Side-chain replacements in a minibinder against pyridoxamine 5'-phosphate oxidase

The starting design was a 63-residue, three-helix minibinder set against pyridoxamine 5'-phosphate oxidase from Actinomycetes.

Target sequence: MASWQDVERAEPEFAQRVRALFDAHKHKTIATLRADGSPRISGIEAVFEGGELVFGSMPNARKGADLRSDPRFALHSATVDPVEGAEAQWPGEAKISGRAIAAGPITEERDGDRFHADIAEVVHTHLNQEATMLVIEWRSPPQGLRRIERE

Starting binder sequence: MKEFWAIFDKYNAIIEESKKSGLSPVEQDKFADEVTEKAVAEMAKHIKEHGLPISLPSLNSMF

Here is the predicted structure of the unmutated complex.
């Protein structure tokens, strides 16, 4: 369980690659849990700020209500399809999961939900240099970085 | 922008008032889902009609 800063300090090159994938597009995808326990998928603008992964929503937004009820989330970078014949140029994708920690209102005018991520796992999926194998790298604090390659 | 936020405030008040109605958490969530769909639709229409500088993806990410 860790802040983004903790991930950066433990695995700086890995964190830089993950951050780049998230920062490449304004809108990401978040999974949250509804009151009945079923999943909800929502668009979200998550940003890295002050050593935290930060996200929020307007008052009574459904994803915010979900997180107040059950703080578990999974966040995915925007996805880009590999181009046939140019697979080596595929940017890869990243995921971050954990618990959303309430951090006050989103604005002074509209009380909403502002959260910091308490990170349980970070995953980076990409191709090896030859573009012949998937590489899956992940960190689950306090464990170190782990890696596998797949055909 | 005043009218845009008036739309939000109207629907937000409906959801807030419904919290007093004795609904279960599951029933409350279903009701709030329905209200939110209407709210986003009305706000999206207002953005388009008035050329507001709020993109539809940004509106979607707010809720």
């Amino acid at each position: 369980m860790a802040s983004w800063q903790d991930v950066e300090r433990a695995e700086p090159e890995f964190a830089q690659r993950v951050r780049a994938l998230f920062d490449a597009h304004k809108h990401k995808t978040i999974a949250t849990l509804r009151a009945d326990g079923s999943p909800r998928i929502s668009g979200i603008e998550a940003v890295f700020e002050g050593g935290e992964l930060v996200f929020g929503s307007m008052p009574n937004a459904r994803k915010g209500a979900d997180l107040r009820s059950d703080p578990r989330f999974a966040l995915h970078s925007a996805t880009v399809d590999p181009v046939e014949g140019a697979e080596a140029q595929w940017p890869g994708e990243a995921k971050i999961s954990g618990r959303a920690i309430a951090a006050g209102p989103i604005t002074e005018e509209r009380d909403g939900d502002r959260f910091h991520a308490d990170i349980a796992e970070v995953v980076h999926t990409h191709l090896n240099q030859e573009a012949t194998m998937l590489v899956i790298e992940w960190r689950s604090p306090p464990q170190g970085l782990r890696r596998i390659e797949r055909e | 922008m005043k009218e845009f936020w008036a739309i939000f405030d109207k629907y937000n008040a409906i959801i807030e008032e419904s919290k007093k109605s004795g609904l279960s958490p599951v029933e409350q969530d279903k009701f709030a889902d329905e209200v939110t769909e209407k709210a986003v639709a009305e706000m999206a229409k207002h953005i388009k009609e008035h050329g507001l500088p709020i993109s539809l993806p940004s509106l979607n990410s707010m809720f």

Binder helix 1 lay along the target's M58–N60 loop and reached target R110. Helix 2 faced target A35, D36, R40 and R62, while helix 3 and the tail met target H27, I44, E45, M58, R62 and K63. Every structure and every gain, loss or neutral effect described here was a computational estimate, not a measurement.

Step 1. D29->P replaced a helix 2 aspartate that touched target A35 and formed salt bridges with R40 and R62, close to the like-charged D66. Predicted affinity fell sharply, and the variant could not be placed reliably on the target. Proline removed the charge facing two arginines and, lacking a backbone NH, may also have distorted the helix.

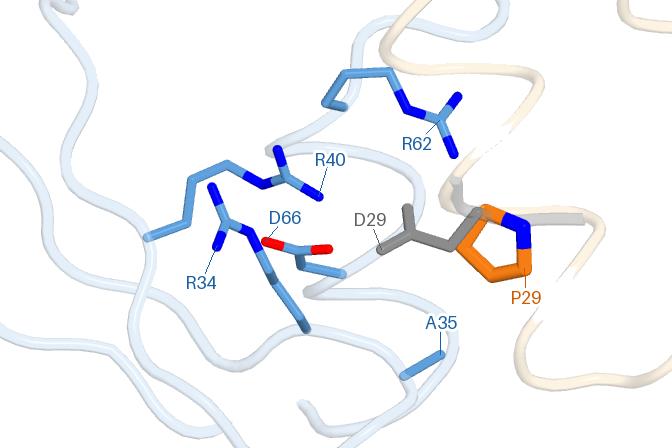
D29->P, overlaid on the earlier design's pose near target R40 and R62, with the old side chain gray, the new one orange and target residues blue. Dashes in these pictures mark polar contacts in a single prediction; the description keeps to bonds found in a majority of the models.

Step 2. In helix 3, S58->I removed a hydroxyl that hydrogen-bonded to target E45. The replacement was predicted to be harmless. Isoleucine found no lasting partner, and binder P57 and S61 lost contacts with target H27, S61 also with I44. These interactions apparently contributed little at this stage.

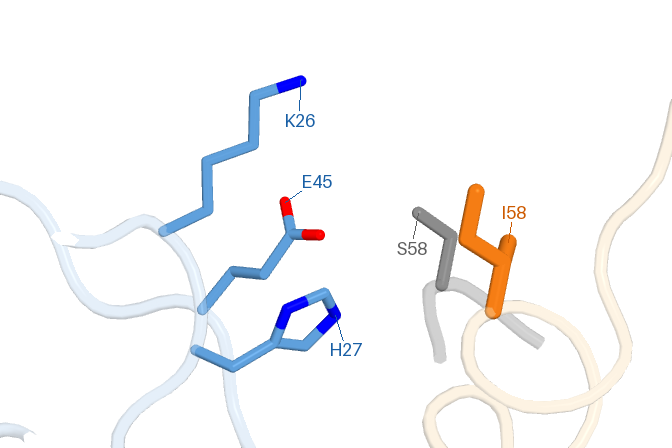
S58->I beside target K26, H27 and E45.

Step 3. P57->A changed the neighboring helix 3 residue, which rested against target H27. The modelled interface improved, and this variant became the current lead. Alanine still touched H27, but binder S61 lost its hydrogen bond to H27 and its side-chain contact with I44, and binder F63 left target M58. The contacts did not explain the gain; a less constrained backbone was one possibility.

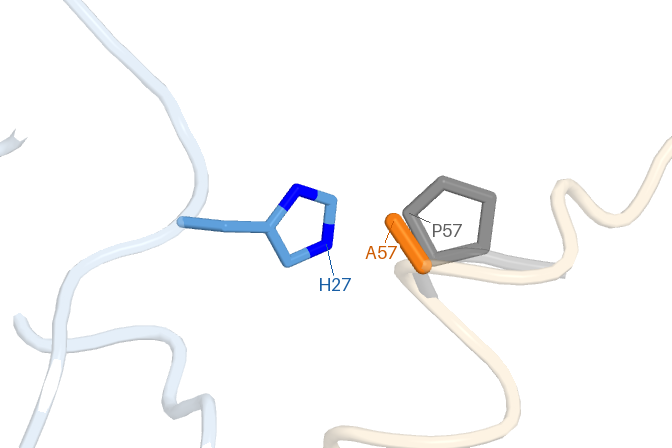
P57->A next to target H27.

Step 4. M62->T shortened a helix 3 residue that leaned on target M58 and shared a backbone hydrogen bond with it. Predicted affinity held steady, so the replacement was not kept. Threonine preserved both interactions, suggesting that methionine's length was dispensable. Elsewhere, binder F8, N60 and S61 gained contacts, while F63 lost its backbone bond to target R62.

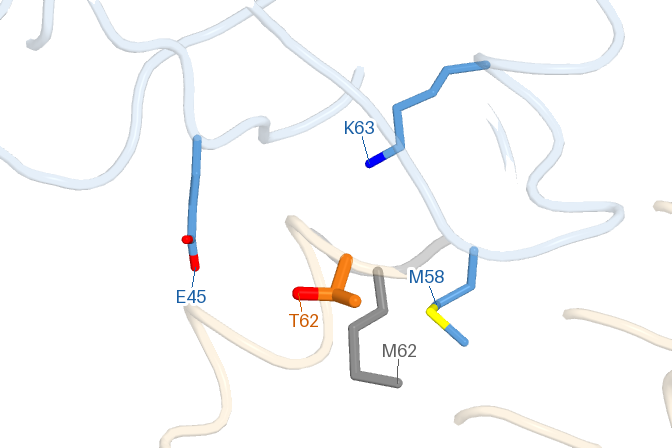
M62->T with target E45, M58 and K63.

Step 5. D33->L and A57->P were made together. Binder D33, in helix 2, had formed salt bridges with target R40 and R62, and A57 had touched target H27. The pair was predicted to destabilize the complex severely, and no dependable binding arrangement emerged. Restoring proline left D33->L as the only difference from the starting design, so suspicion fell on leucine, which could not balance the arginines' charge.

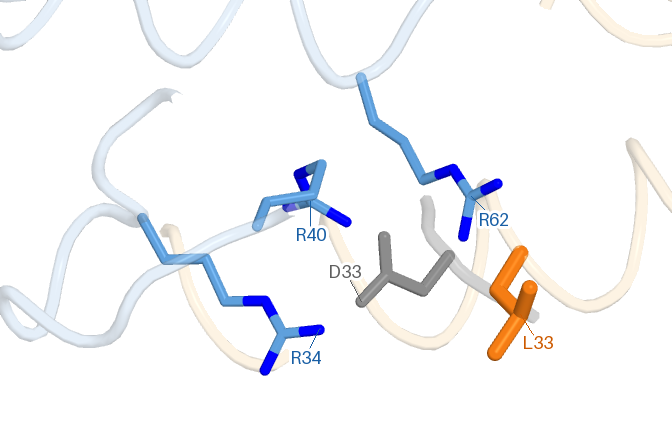
D33->L facing target R34, R40 and R62.

Step 6. T36->Q in helix 2 was combined with S58->T. Binder T36 had lain against target R62, while S58 now only grazed target K26, H27 and E45. The modelled interface deteriorated. Glutamine kept the R62 contact and added a hydrogen bond to its backbone, and threonine remained as loosely engaged as serine. Nothing in these contacts accounted for the decline, and neither replacement could be blamed alone.

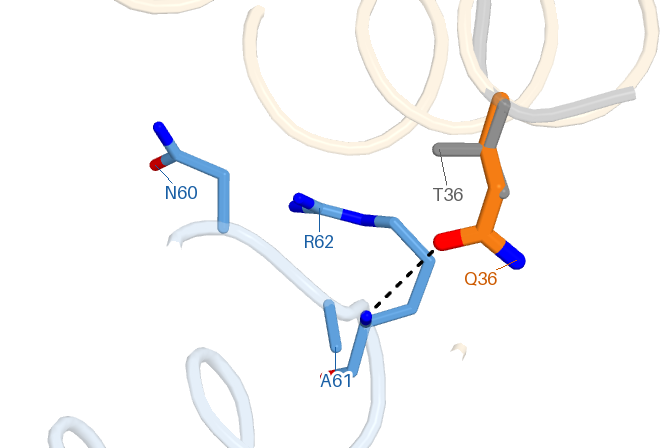
T36->Q near target N60, A61 and R62.

Step 7. S58->D put a negative charge where serine had only brushed target K26, H27 and E45. This was expected to enhance affinity, and the variant became the current lead, carrying A57 and D58. Aspartate formed a salt bridge with K26 and a hydrogen bond with H27. Together these probably outweighed the repulsion from nearby E45.

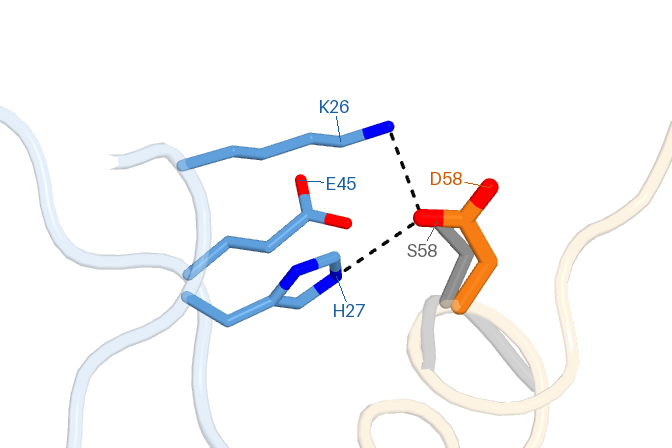
S58->D among target K26, H27 and E45.

Step 8. A39->K lengthened a helix 2 residue that had no consistent contact with the target. It was predicted to be harmful. Lysine only just reached target P59, and binder M62 lost its backbone hydrogen bond to target M58. The larger side chain may have disturbed the local fit while offering little in return.

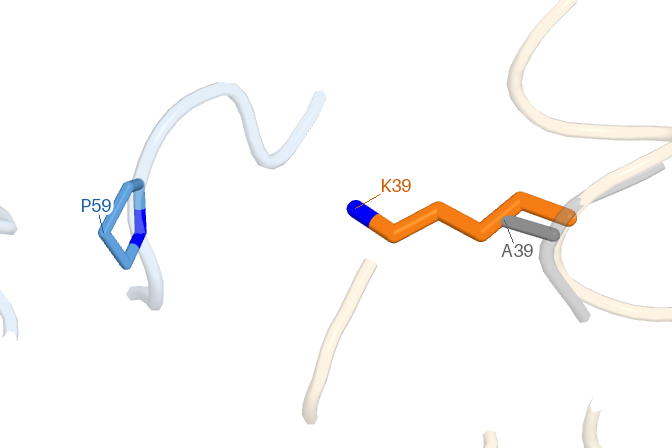
A39->K close to target P59.

Step 9. D58->R reversed the charge of the binder residue that engaged target K26 and H27 and sat near E45. Predicted affinity fell. Arginine turned to E45, lying against it and forming a salt bridge, and binder S61 regained contact with target I44. Pairing with K26 and H27 therefore seemed more valuable than pairing with E45.

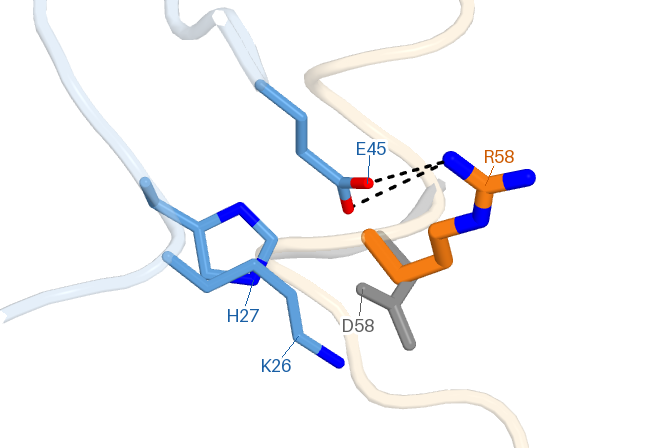
D58->R with target K26, H27 and E45.

Step 10. In helix 1, F8->M replaced an aromatic ring that covered target M58 and P59. The replacement was expected to reduce affinity. Methionine reached M58 but not P59, and binder W5 also lost touch with M58. A flexible chain probably filled this nonpolar patch less well than a broad, rigid ring.

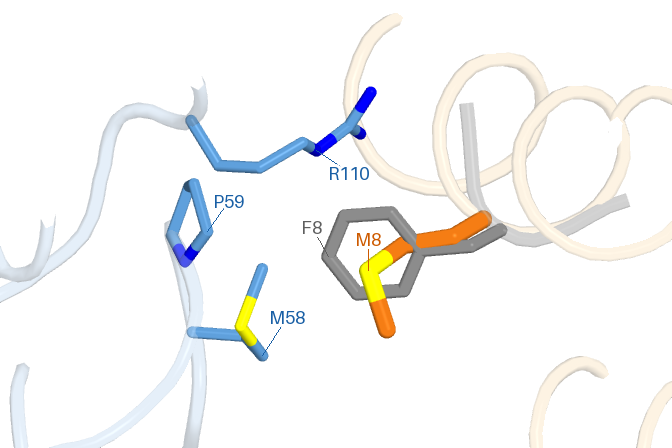
F8->M alongside target M58, P59 and R110.

Step 11. E16->D trimmed one carbon from a helix 1 side chain that hydrogen-bonded to target N60. The modelled interface was essentially unchanged, and the current lead stood. Aspartate made the same bond, so either acid appeared able to reach the asparagine.

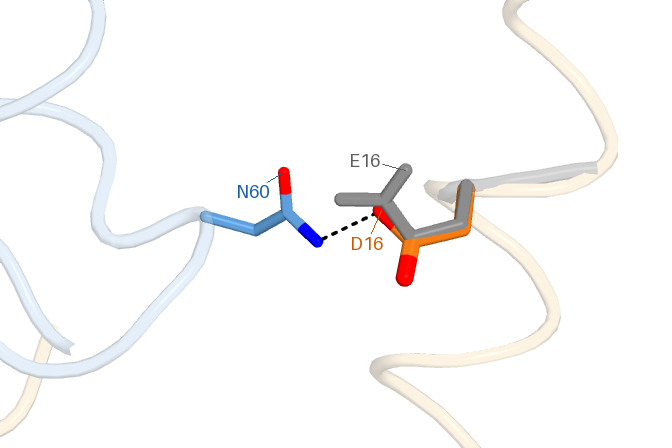
E16->D beside target N60.

Step 12. H50->N altered a helix 2 residue with no regular partner on the target. It was predicted to be neutral and was not carried forward. Asparagine also stayed clear of the target, as expected for a position outside the interface.

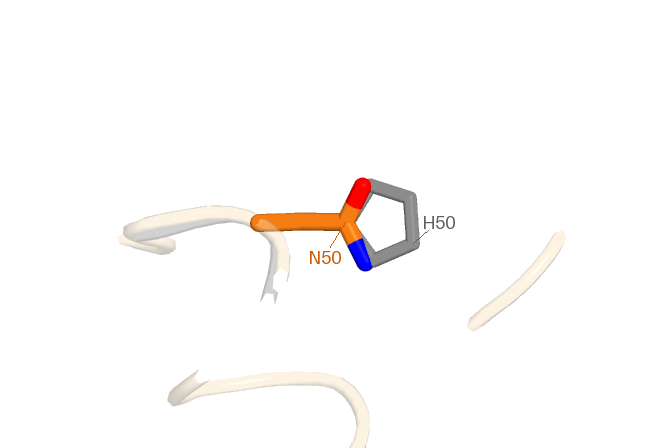
H50->N, with no target residue near enough to be drawn.

Step 13. N12->R exchanged a compact helix 1 amide, hydrogen-bonded to target N60, for a long, positive side chain. The modelled interface deteriorated markedly. Arginine lay across target P59 and N60 and formed a salt bridge with D111, but the original hydrogen bond disappeared. So did the bond from binder K19 to target N60 and the backbone bond from binder M62 to target M58. The extra bulk likely unseated the binder from this loop, at a cost the salt bridge could not repay.

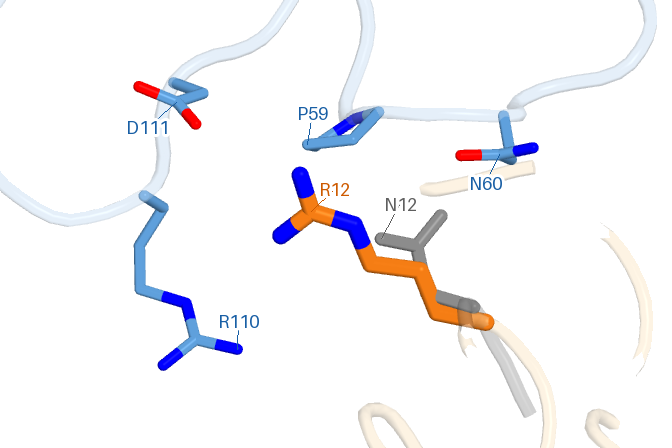
N12->R amid target P59, N60, R110 and D111.

Step 14. V40->K and F63->M were introduced together. Binder V40, in helix 2, had no persistent target contact, and the terminal F63 shared a backbone hydrogen bond with target R62. The pair was predicted to stabilize the complex, and both replacements entered the current lead. K40 stayed off the target, and M63 only skimmed target A61, R62 and K63. Binder N60 gained a backbone hydrogen bond to target K63 and S61 settled against I44, while D33 lost its salt bridge to R62 and T36 its contact there. Helix 3 may have seated better, but the credit could not be assigned to either replacement.

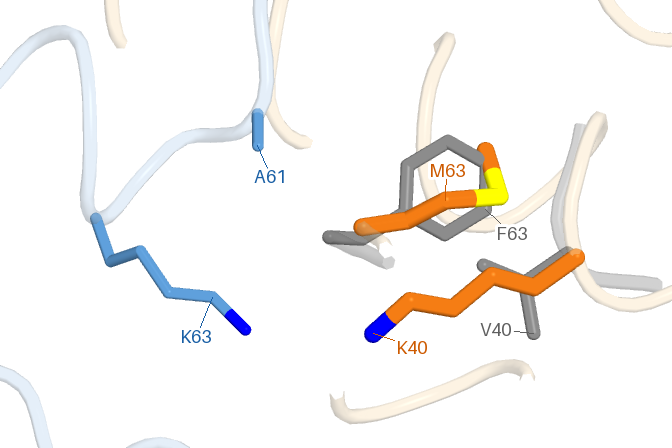
F63->M and V40->K, with target A61 and K63.

Step 15. F8->Q put a polar amide in place of the binder's ring over target M58 and P59. Predicted affinity dropped. Glutamine kept the M58 contact and hydrogen-bonded to target R110, but did not reach P59. As with methionine, losing the ring's coverage of P59 was the likely cost.

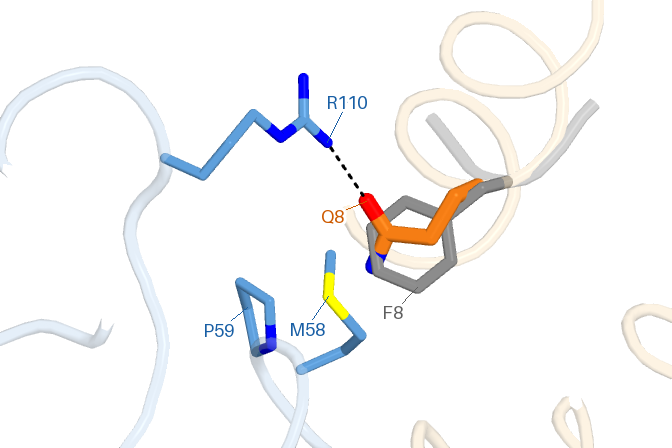
F8->Q near target M58, P59 and R110.

Step 16. K19->N shortened a helix 1 lysine that hydrogen-bonded to target N60. The replacement was predicted to be harmless and was not adopted. Asparagine made only glancing contact with N60, suggesting that this bond mattered little, perhaps because binder N12 and E16 also served that residue.

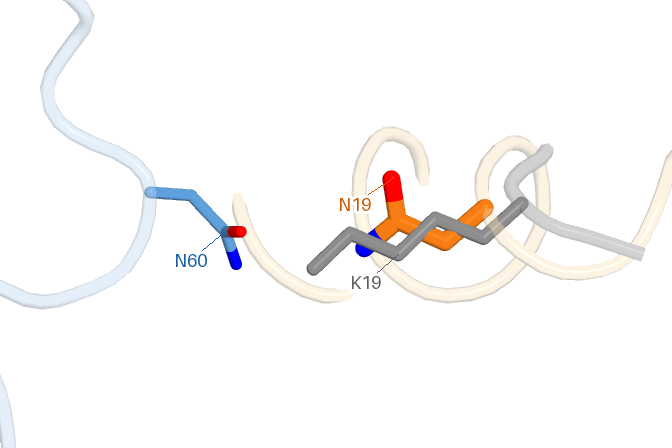
K19->N next to target N60.

The best design overall came from step 14 and carried V40->K, P57->A, S58->D and F63->M. Its interface was modelled with confidence, and its predicted affinity was far above that of the start.

Final binder sequence: MKEFWAIFDKYNAIIEESKKSGLSPVEQDKFADEVTEKAKAEMAKHIKEHGLPISLADLNSMM

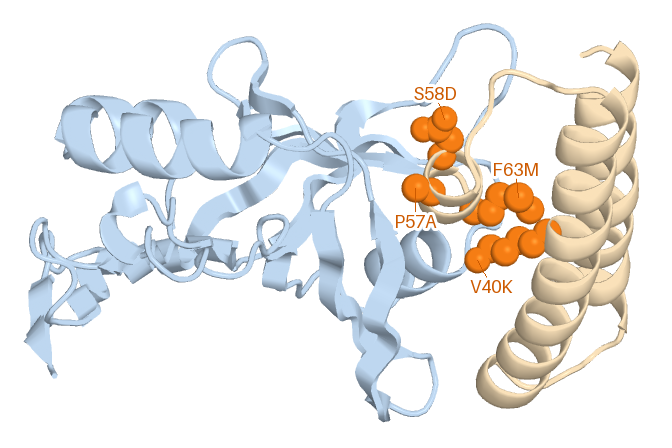
The whole final complex, with the target pale blue, the binder pale orange and the side chains that differ from the start as orange spheres.

Taken together, the predictions favored acidic side chains facing the target's basic residues: binder D29 and D33 at the R40/R62 pair, and D58 at K26 and H27. Along the target's M58–N60 loop, they favored an aromatic ring at binder position 8 and a compact hydrogen-bonding residue at 12. Alanine was preferred to proline at 57, and K40 and M63 were supported only as a pair. Binder positions 16, 19, 50 and 62 tolerated the substitutes tried. W5 and D9 at target R110, and S61 at H27, I44 and K63, also formed part of the interface but were never varied.

The predictions argued against proline at binder position 29, leucine at 33, methionine or glutamine at 8, and long, positive side chains at 12, 39 or 58. A new salt bridge or hydrogen bond did not guarantee higher predicted affinity, especially when it displaced existing contacts with the target's M58–N60 loop or with K26 and H27.